# A nanobody against an Fe2OG dioxygenase domain-containing protein

## The starting design

The starting design was a 123-residue nanobody (VHH) that sat against a mostly helical patch of its target, an Fe2OG dioxygenase domain-containing protein.

Target sequence: MLLATRFAGATRHPSPLVELWSMPGFLDPGECDILMRYIDANRRPSQIAYGAADARTSETCAFDPAAPVVQLLDLRLSLLLGIAPTLGEPIQGQRYGQGQEYRLHHDYFEPHHPDAGTHASRCGNRTWTAMIYLNEPEEGGETHFAYLEEAFIPRQGTILCWNNIGADGRANRYTLHAGRPVTRGSKYIVTKWYRERDWAGTSPAAGAPRPARRHSGKRRR

Starting binder: QVQLQESGGGLVQPGGSLRLSCAASGDILEILLMGWYRQAPGHQRELVAVKITEDRTYYTESVKGRFTISRDNARKMVYLQMNSLKPEDTAVYYCNALILLRRGGRDVIDNYWGQGTQVTVSS

The two are predicted to dock like this:
């Protein structure tokens, strides 16, 4: 039905190694401003799944998935990528201050890493990444793909999407990338990692103390 | 303490109209977004309408052209005018707001829900 419009309005990077899509103006400046303020009010030092602790030096905000700005973003991402919001981790926001970076990494879990089974066993591996720049740092903060001739300069409202898992179901090693250090100003992004299986099926039971029939996707436990 | 209070729900015949109101109160520094969700029995809660910016409004497809969201910032109110109501619009309607407030000497942004108001469309 709507899948014939996957990545409508987006531009595909010409490399055959990565299915990498970009679209300027995916979010408008007002949406970006709201999300940046949300990040600033709620951010914590970022964590990584495994590897060196200093490989990711940013700060992370876990948004309330029920907030309208987040729900709307999930819907827009679903229309763009053709993937249901529940086939992904909750959207995260991130801020990189001066000197902060995310060193070269893959978003997928490495098949042979001792800790990879822990992260992948519940919902499978990460299939797609959607990342949106919320602002433009004064200097630095490019997204650099090591196997491509491309370092993407942050532009407010631009989305990047790439396939961590190829069509053959194997991890795409050519998605090796970094968030280069922010040398002046700050960089704000949001990230959605999609999974092989439904995230809601492995999440802790949702349910705030509320009147009956509360949140979408939540039921009696 | 922040509270959201909905009003204006009720029983109405198909083709009728209702206007929902939601008042925000408490120690609020700023309301960033306000919107409406709904939940029918046996269904997940769905986003109905959001006033994103002055020029940008979202409506779920099933209500476009029939529902209108509006906001009164001075009174900290959001409204949902619901026209041409159909039985499938029957649900509990929830007000939702993303709010900047001061907590423990810090500014924080949190998401708040009303308790809901029932809308029933039946002949």
């Amino acid at each position: 039905m709507l899948l014939a419009t996957r990545f409508a309005g987006a531009t595909r990077h010409p490399s055959p190694l990565v299915e990498l899509w970009s679209m300027p103006g995916f979010l408008d400046p007002g949406e970006c401003d709201i999300l940046m303020r949300y990040i600033d009010a709620n951010r914590r030092p970022s964590q990584i799944a495994y590897g060196a602790a200093d490989a990711r030096t940013s700060e992370t905000c876990a948004f309330d998935p029920a907030a309208p700005v987040v729900q709307l973003l999930d819907l827009r991402l679903s229309l763009l990528l053709g993937i249901a919001p529940t086939l992904g981790e909750p959207i995260q926001g991130q801020r990189y201050g001066q000197g902060q970076e995310y060193r070269l990494h893959h978003d997928y879990f490495e098949p042979h890493h001792p800790d990879a089974g822990t992260h992948a066993s519940r919902c499978g591996n990460r299939t797609w990444t959607a990342m949106i720049y919320l602002n433009e740092p004064e200097e630095g903060g490019e997204t650099h793909f090591a196997y491509l001739e491309e370092a993407f300069i942050p532009r407010q409202g631009t989305i990047l999407c790439w396939n961590n898992i190829g069509a053959d179901g194997r991890a795409n090693r050519y998605t090796l990338h970094a968030g280069r250090p922010v040398t002046r100003g700050s960089k704000y992004i949001v990230t959605k990692w999609y999974r092989e299986r439904d995230w809601a099926g492995t999440s802790p039971a949702a349910g705030a103390p509320r009147p009956a029939r509360r949140h979408s996707g939540k039921r009696r436990r | 303490q922040v509270q959201l209070q909905e009003s204006g729900g009720g029983l109405v015949q198909p083709g009728g109209s209702l206007r929902l109101s939601c008042a925000a109160s408490g120690d609020i520094l700023e309301i960033l977004l306000m919107g409406w969700y709904r939940q029918a029995p046996g269904h997940q809660r769905e986003l109905v309408a959001v006033k994103i910016t002055e020029d940008r409004t979202y409506y779920t497809e099933s209500v476009k052209g029939r529902f209108t969201i509006s906001r009164d910032n001075a009174r900290k109110m959001v409204y949902l005018q619901m026209n041409s109501l159909k039985p499938e619009d029957t649900a509990v309607y929830y007000c939702n707001a993303l709010i900047l407030l001061r907590r423990g000497g810090r500014d924080v942004i949190d998401n708040y829900w009303g308790q809901g108001t029932q809308v029933t469309v039946s002949s």

All structures and binding outcomes here were computed rather than measured. Numbering runs sequentially along each chain and follows no antibody scheme.

In the binder's CDR1, Glu30 formed a salt bridge with target Arg37, and Leu33 lay against target Ile34 and Val69. In CDR2, Arg56 paired with target Asp28 and Glu31, close to the like charge of target Arg76. The binder's Leu47, Ile52 and Tyr58 gathered around target Leu72, while CDR3 covered target Arg37, Tyr38 and Ala41. Framework Tyr37 hydrogen-bonded to the backbone of target Ala66, a residue that framework Trp113 also touched.

Each mutant was built on, and compared with, the best design so far, called the reference.

## p.Ile109Asn

The predicted affinity conferred by p.Ile109Asn trailed far behind that of the reference. In CDR3, Ile109 had rested against target Arg37, Tyr38 and Ala41, with a backbone hydrogen bond to target Asn42. The mutant had no reliable placement, suggesting that a polar amide could not replace this hydrophobic contact.

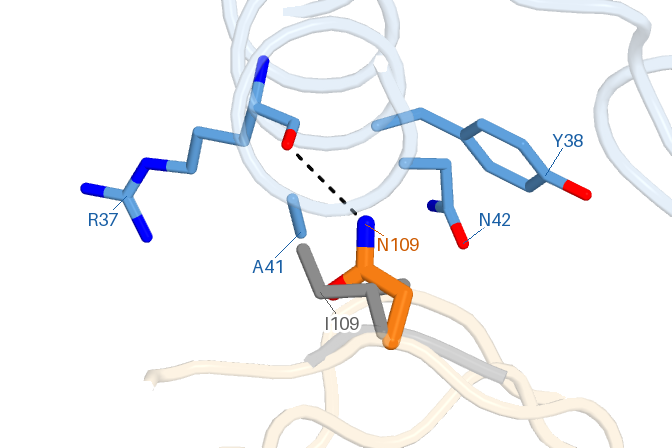
The p.Ile109Asn swap, with the old side chain gray, the new one orange, and target Arg37, Tyr38, Ala41 and Asn42 blue. Here and below, any dashes link polar atoms that lie close in one sampled model; the description keeps to bonds found in a majority of the models.

## p.Ile52Asn

The computed binding outcome for p.Ile52Asn, relative to the reference, was a loss. In CDR2, Ile52 had contacted target Glu31 and Leu72. Asparagine instead hydrogen-bonded to Glu31, and binder Tyr37 lost contact with target Gln71. The new bond probably did not repay the lost nonpolar packing.

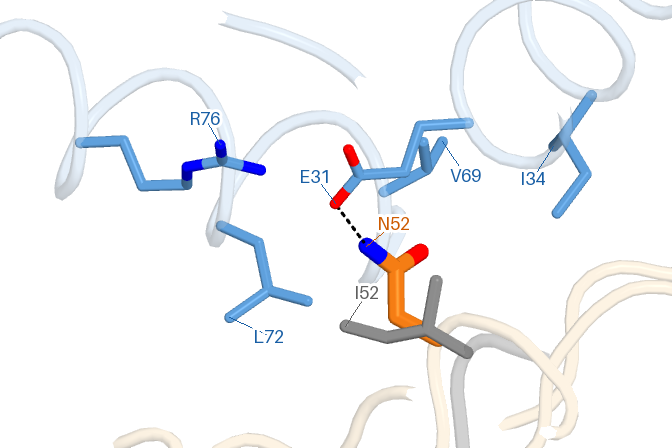
The p.Ile52Asn swap beside target Glu31, Ile34 and Leu72.

## p.Ile109Phe

The p.Ile109Phe mutant's predicted affinity for the target decreased sharply. Isoleucine's fit against target Arg37, Tyr38 and Ala41 gave way to an uncertain binding arrangement. Phenylalanine is also hydrophobic, but larger and flat, so shape apparently mattered as well.

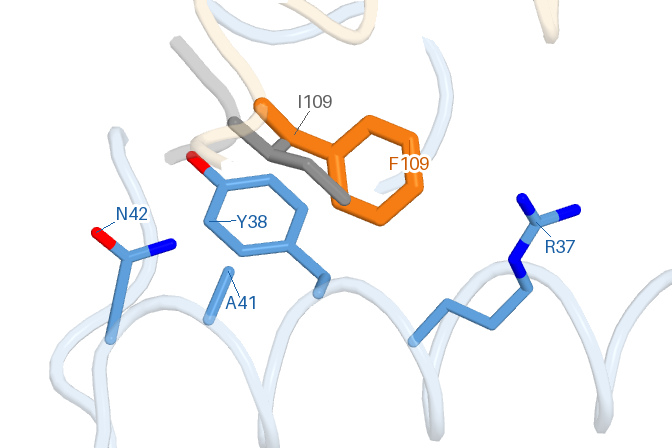
The p.Ile109Phe swap with target Arg37, Tyr38, Ala41 and Asn42.

## p.Ile109Glu

With p.Ile109Glu, the binder was predicted to underperform the reference by a wide margin. Glutamate could in principle pair with target Arg37, but no dependable complex emerged. Stripping water from a charge to seat it against target Tyr38 and Ala41 may have cost too much.

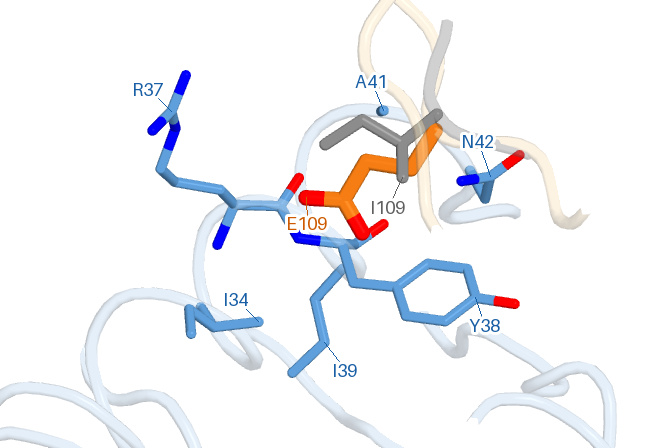
The p.Ile109Glu mutant laid onto the earlier pose, near target Arg37, Tyr38 and Ala41.

## p.Leu32Trp

Under p.Leu32Trp, modelled binding to the target was much worse. In CDR1, Leu32 had only grazed target Ile34 and Arg37, and the mutant could not be placed with confidence. Light contact need not mean spare room, and the indole ring was perhaps too bulky.

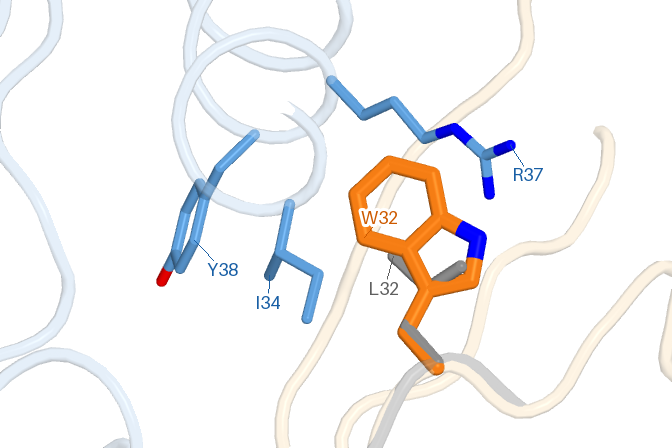
The p.Leu32Trp swap beside target Ile34, Arg37 and Tyr38.

## p.Leu98Gly

The predicted affinity conferred by p.Leu98Gly exceeded that of the reference. In CDR3, Leu98 had pressed against target Tyr38, which glycine scarcely reached. The binder shifted: its Asn111 gained a hydrogen bond to Tyr38, and its Leu33 met target Pro68 as its Tyr37 left that residue. Removing the side chain may have let the loop settle more favorably. This mutant became the reference.

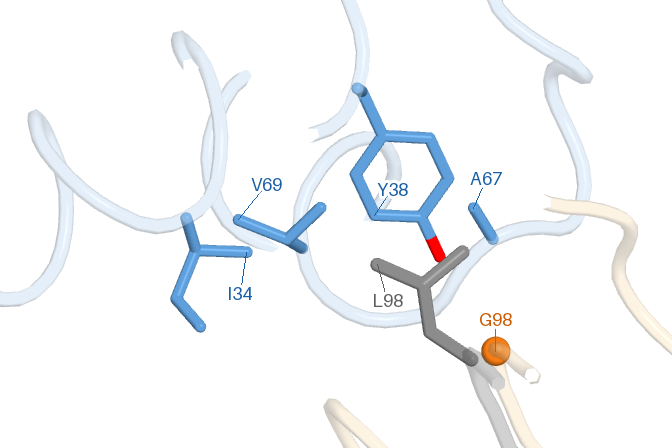
The p.Leu98Gly swap with target Ile34, Tyr38, Ala67 and Val69.

## p.Ile109Val

Against the new reference, the computed binding outcome for p.Ile109Val was a large loss. Valine kept the contacts with target Tyr38 and Ala41 and the backbone bond to target Asn42, but lost target Arg37. Being just one carbon smaller, it seemingly lacked the necessary reach.

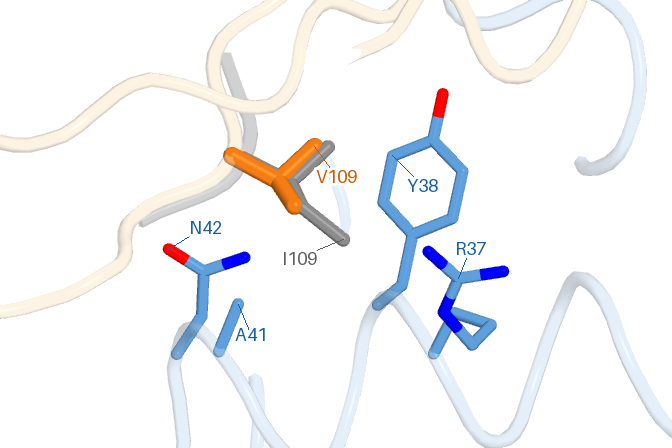
The p.Ile109Val swap, with the old binder laid onto the new pose, near target Arg37, Tyr38 and Ala41.

## p.Thr57Ile

The p.Thr57Ile mutant's predicted affinity increased. Neither side chain at this CDR2 position touched the target consistently, and binder Val50 and Ile52 lost contact with target Leu72. The contacts did not explain the gain. The reference now carried p.Thr57Ile + p.Leu98Gly.

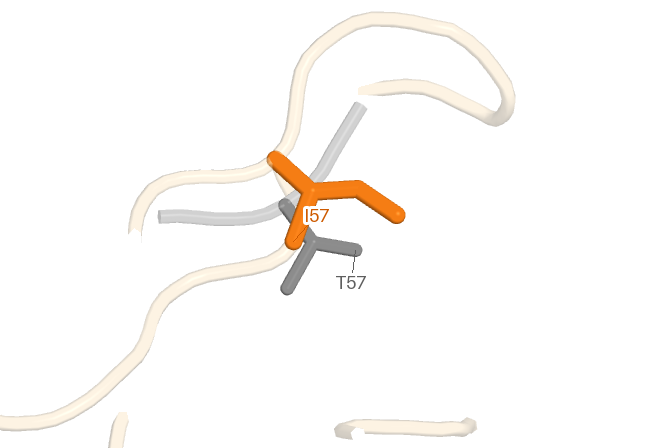
The p.Thr57Ile swap, with no target residue close enough to draw.

## p.Ile109Val, alongside Ile57

With p.Ile109Val in this background, the binder was predicted to fall far short of the reference. Valine still met target Tyr38 and Ala41, but lost both target Arg37 and the backbone bond to target Asn42. Added packing of binder Ile52 with target Leu72, and of binder Arg56 with target Glu31, did not compensate.

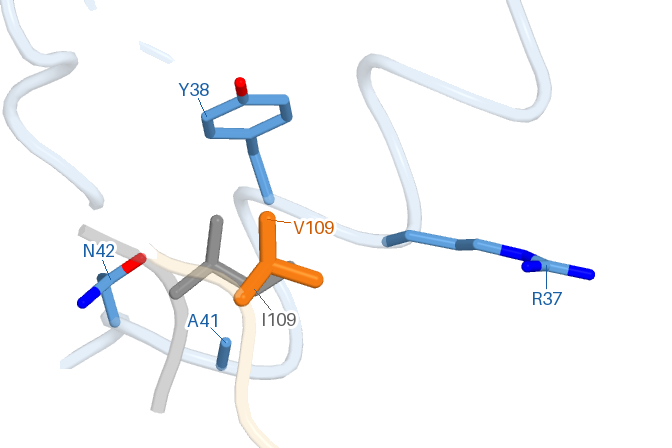
The p.Ile109Val swap with target Arg37, Tyr38, Ala41 and Asn42.

## p.Tyr58Arg

Under p.Tyr58Arg, expected binding was far worse. In CDR2, Tyr58 had covered target Leu72 and Leu75, whereas the mutant found no convincing orientation. A flexible, charged side chain probably suited those leucines less than an aromatic ring did.

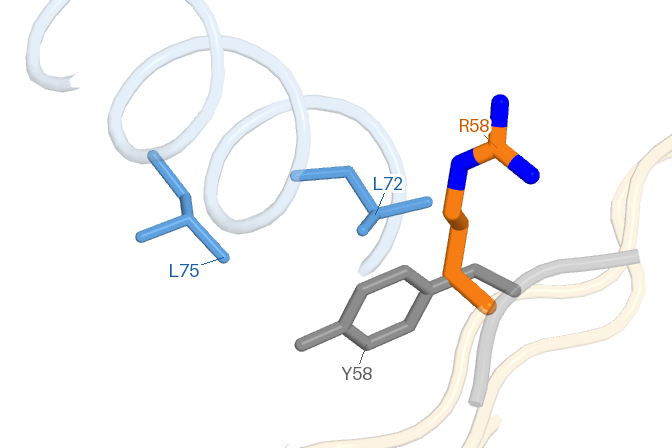
The p.Tyr58Arg swap beside target Leu72 and Leu75.

## p.Gly35Ile

The modelled affinity conferred by p.Gly35Ile fell far below that of the reference. Gly35, in CDR1, had just brushed target Pro68. With isoleucine the binder's position became uncertain, possibly because a branched side chain obstructed the approach to that proline.

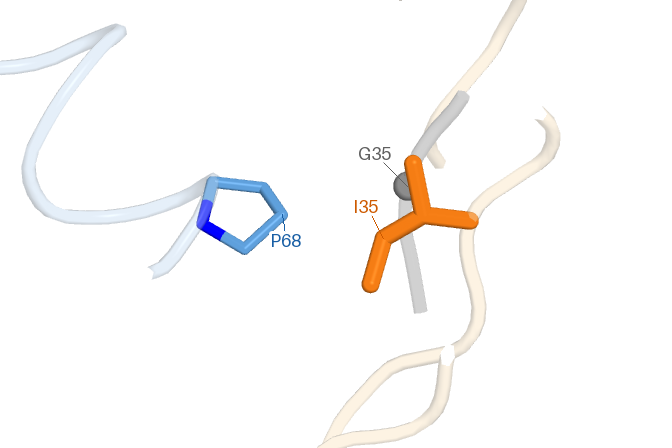
The p.Gly35Ile swap next to target Pro68.

## p.Leu100Val

The predicted binding outcome for p.Leu100Val, compared with the reference, was a gain. Both side chains at this CDR3 position only skimmed target Arg37. Elsewhere, binder Leu32 settled against target Ile34, while binder Arg56 gained packing with target Glu31 and lost its salt bridge to target Asp28. The benefit was therefore probably indirect. The swap joined the reference.

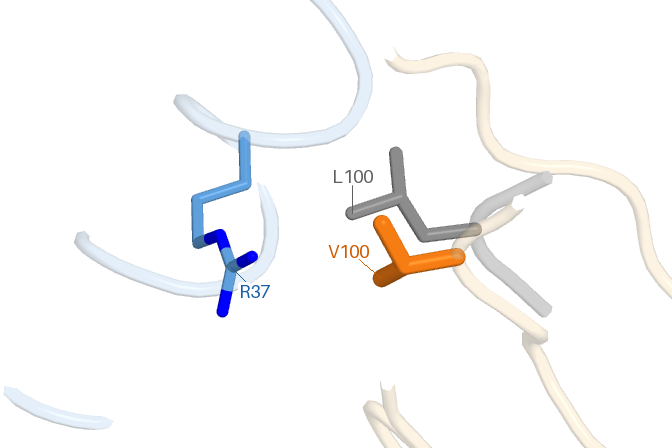
The p.Leu100Val swap next to target Arg37.

## p.Thr53Val

The p.Thr53Val mutant's computed affinity decreased. In CDR2, Thr53 had lightly touched target Asp28 and Gly30, while valine made no lasting contact. Binder Arg56 regained its salt bridge to Asp28 but lost packing with target Glu31. Threonine's hydroxyl may have suited this polar edge better than a methyl group.

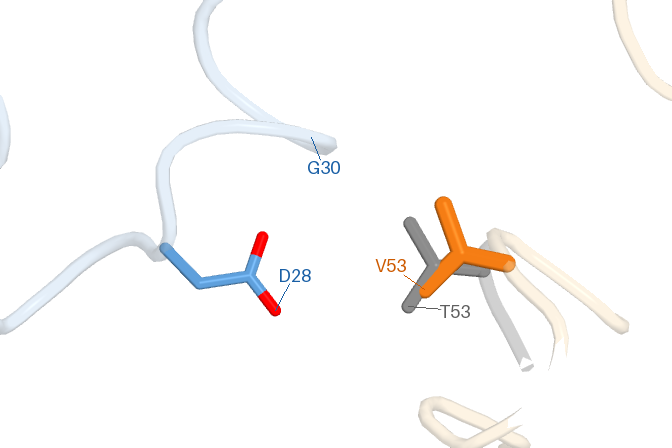
The p.Thr53Val swap beside target Asp28 and Gly30.

## p.Asn96Ser

With p.Asn96Ser, the binder was predicted to underperform the reference greatly. At the base of CDR3, Asn96 had grazed target Ala66, Ala67 and Pro68, of which serine reached only Pro68. Binder Leu33, Ile52 and Tyr58 gained contacts with target Pro68, Leu72 and Leu75, respectively, while binder Arg56 lost packing with target Asp28. These changes did not readily explain so large a loss.

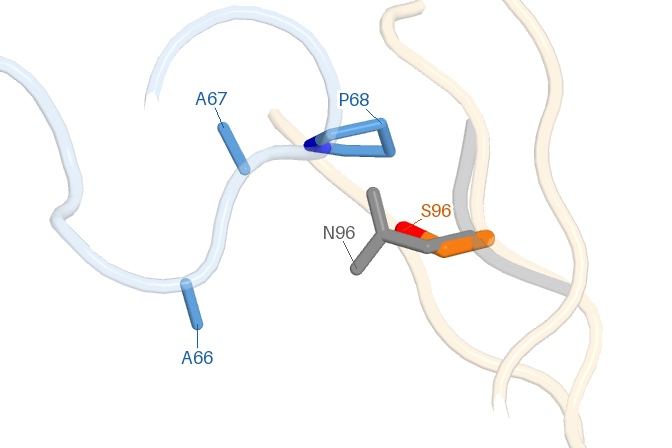
The p.Asn96Ser swap with target Ala66, Ala67 and Pro68.

## p.Val100Ile

Under p.Val100Ile, predicted binding was worse. Isoleucine, like valine, made only slight contact with target Arg37, and binder Arg56 recovered its salt bridge to target Asp28. Since valine beat both leucine and isoleucine here, smaller size may have helped the loop fit.

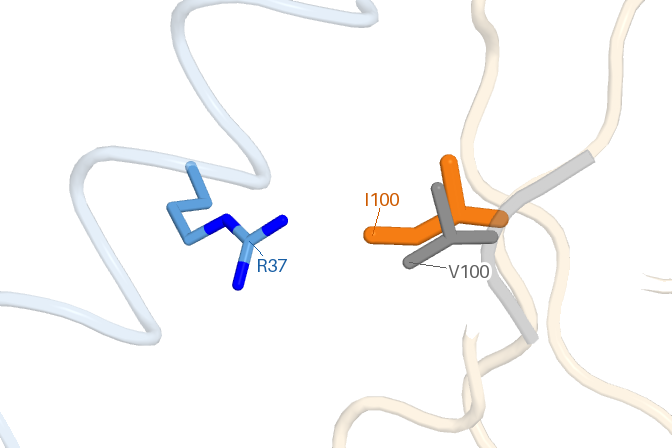
The p.Val100Ile swap near target Arg37, with the old binder laid onto the new pose.

## The final design

The best design was p.Thr57Ile + p.Leu98Gly + p.Leu100Val. It was predicted to bind far better than the start, and its interface was modelled with confidence.

Final binder: QVQLQESGGGLVQPGGSLRLSCAASGDILEILLMGWYRQAPGHQRELVAVKITEDRIYYTESVKGRFTISRDNARKMVYLQMNSLKPEDTAVYYCNAGIVLRRGGRDVIDNYWGQGTQVTVSS

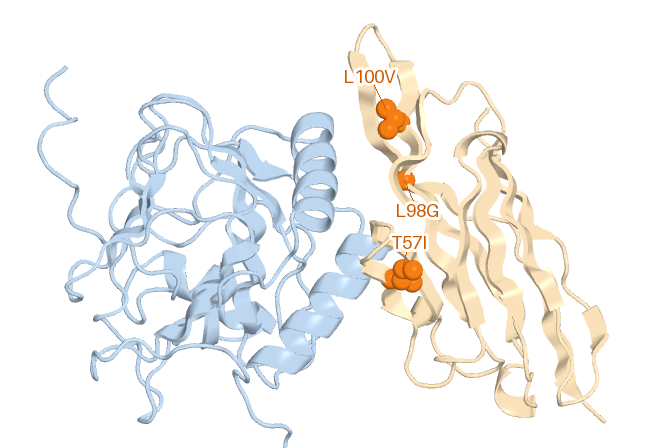
The whole final complex, with the target pale blue, the binder pale orange, and side chains that differ from the start as orange spheres.

## What this target wants from a binder

The predictions favored closely fitted hydrophobic contacts: binder Ile109 against target Arg37, Tyr38 and Ala41, binder Leu32 and Leu33 against target Ile34, and binder Leu47 and aromatic Tyr58 against target Leu72. They also preferred the binder's nonpolar Ile52 and polar Thr53 and Asn96 to the alternatives tried.

The favored design held salt bridges from binder Glu30 and Arg56 to target Arg37 and Glu31, and hydrogen bonds from binder Tyr37, Arg106 and Asn111 to target Ala66, Ala41 and Tyr38, respectively. None of these binder positions was varied, so their individual worth remained untested.

Predicted gains came from smaller CDR3 residues, Gly98 and Val100, and from binder Ile57, outside the contact surface. The predictions argued against adding bulk at binder positions 32 and 35, placing arginine at 58, shortening Asn96 to serine, or replacing Ile109 with a shorter, aromatic, polar or charged side chain.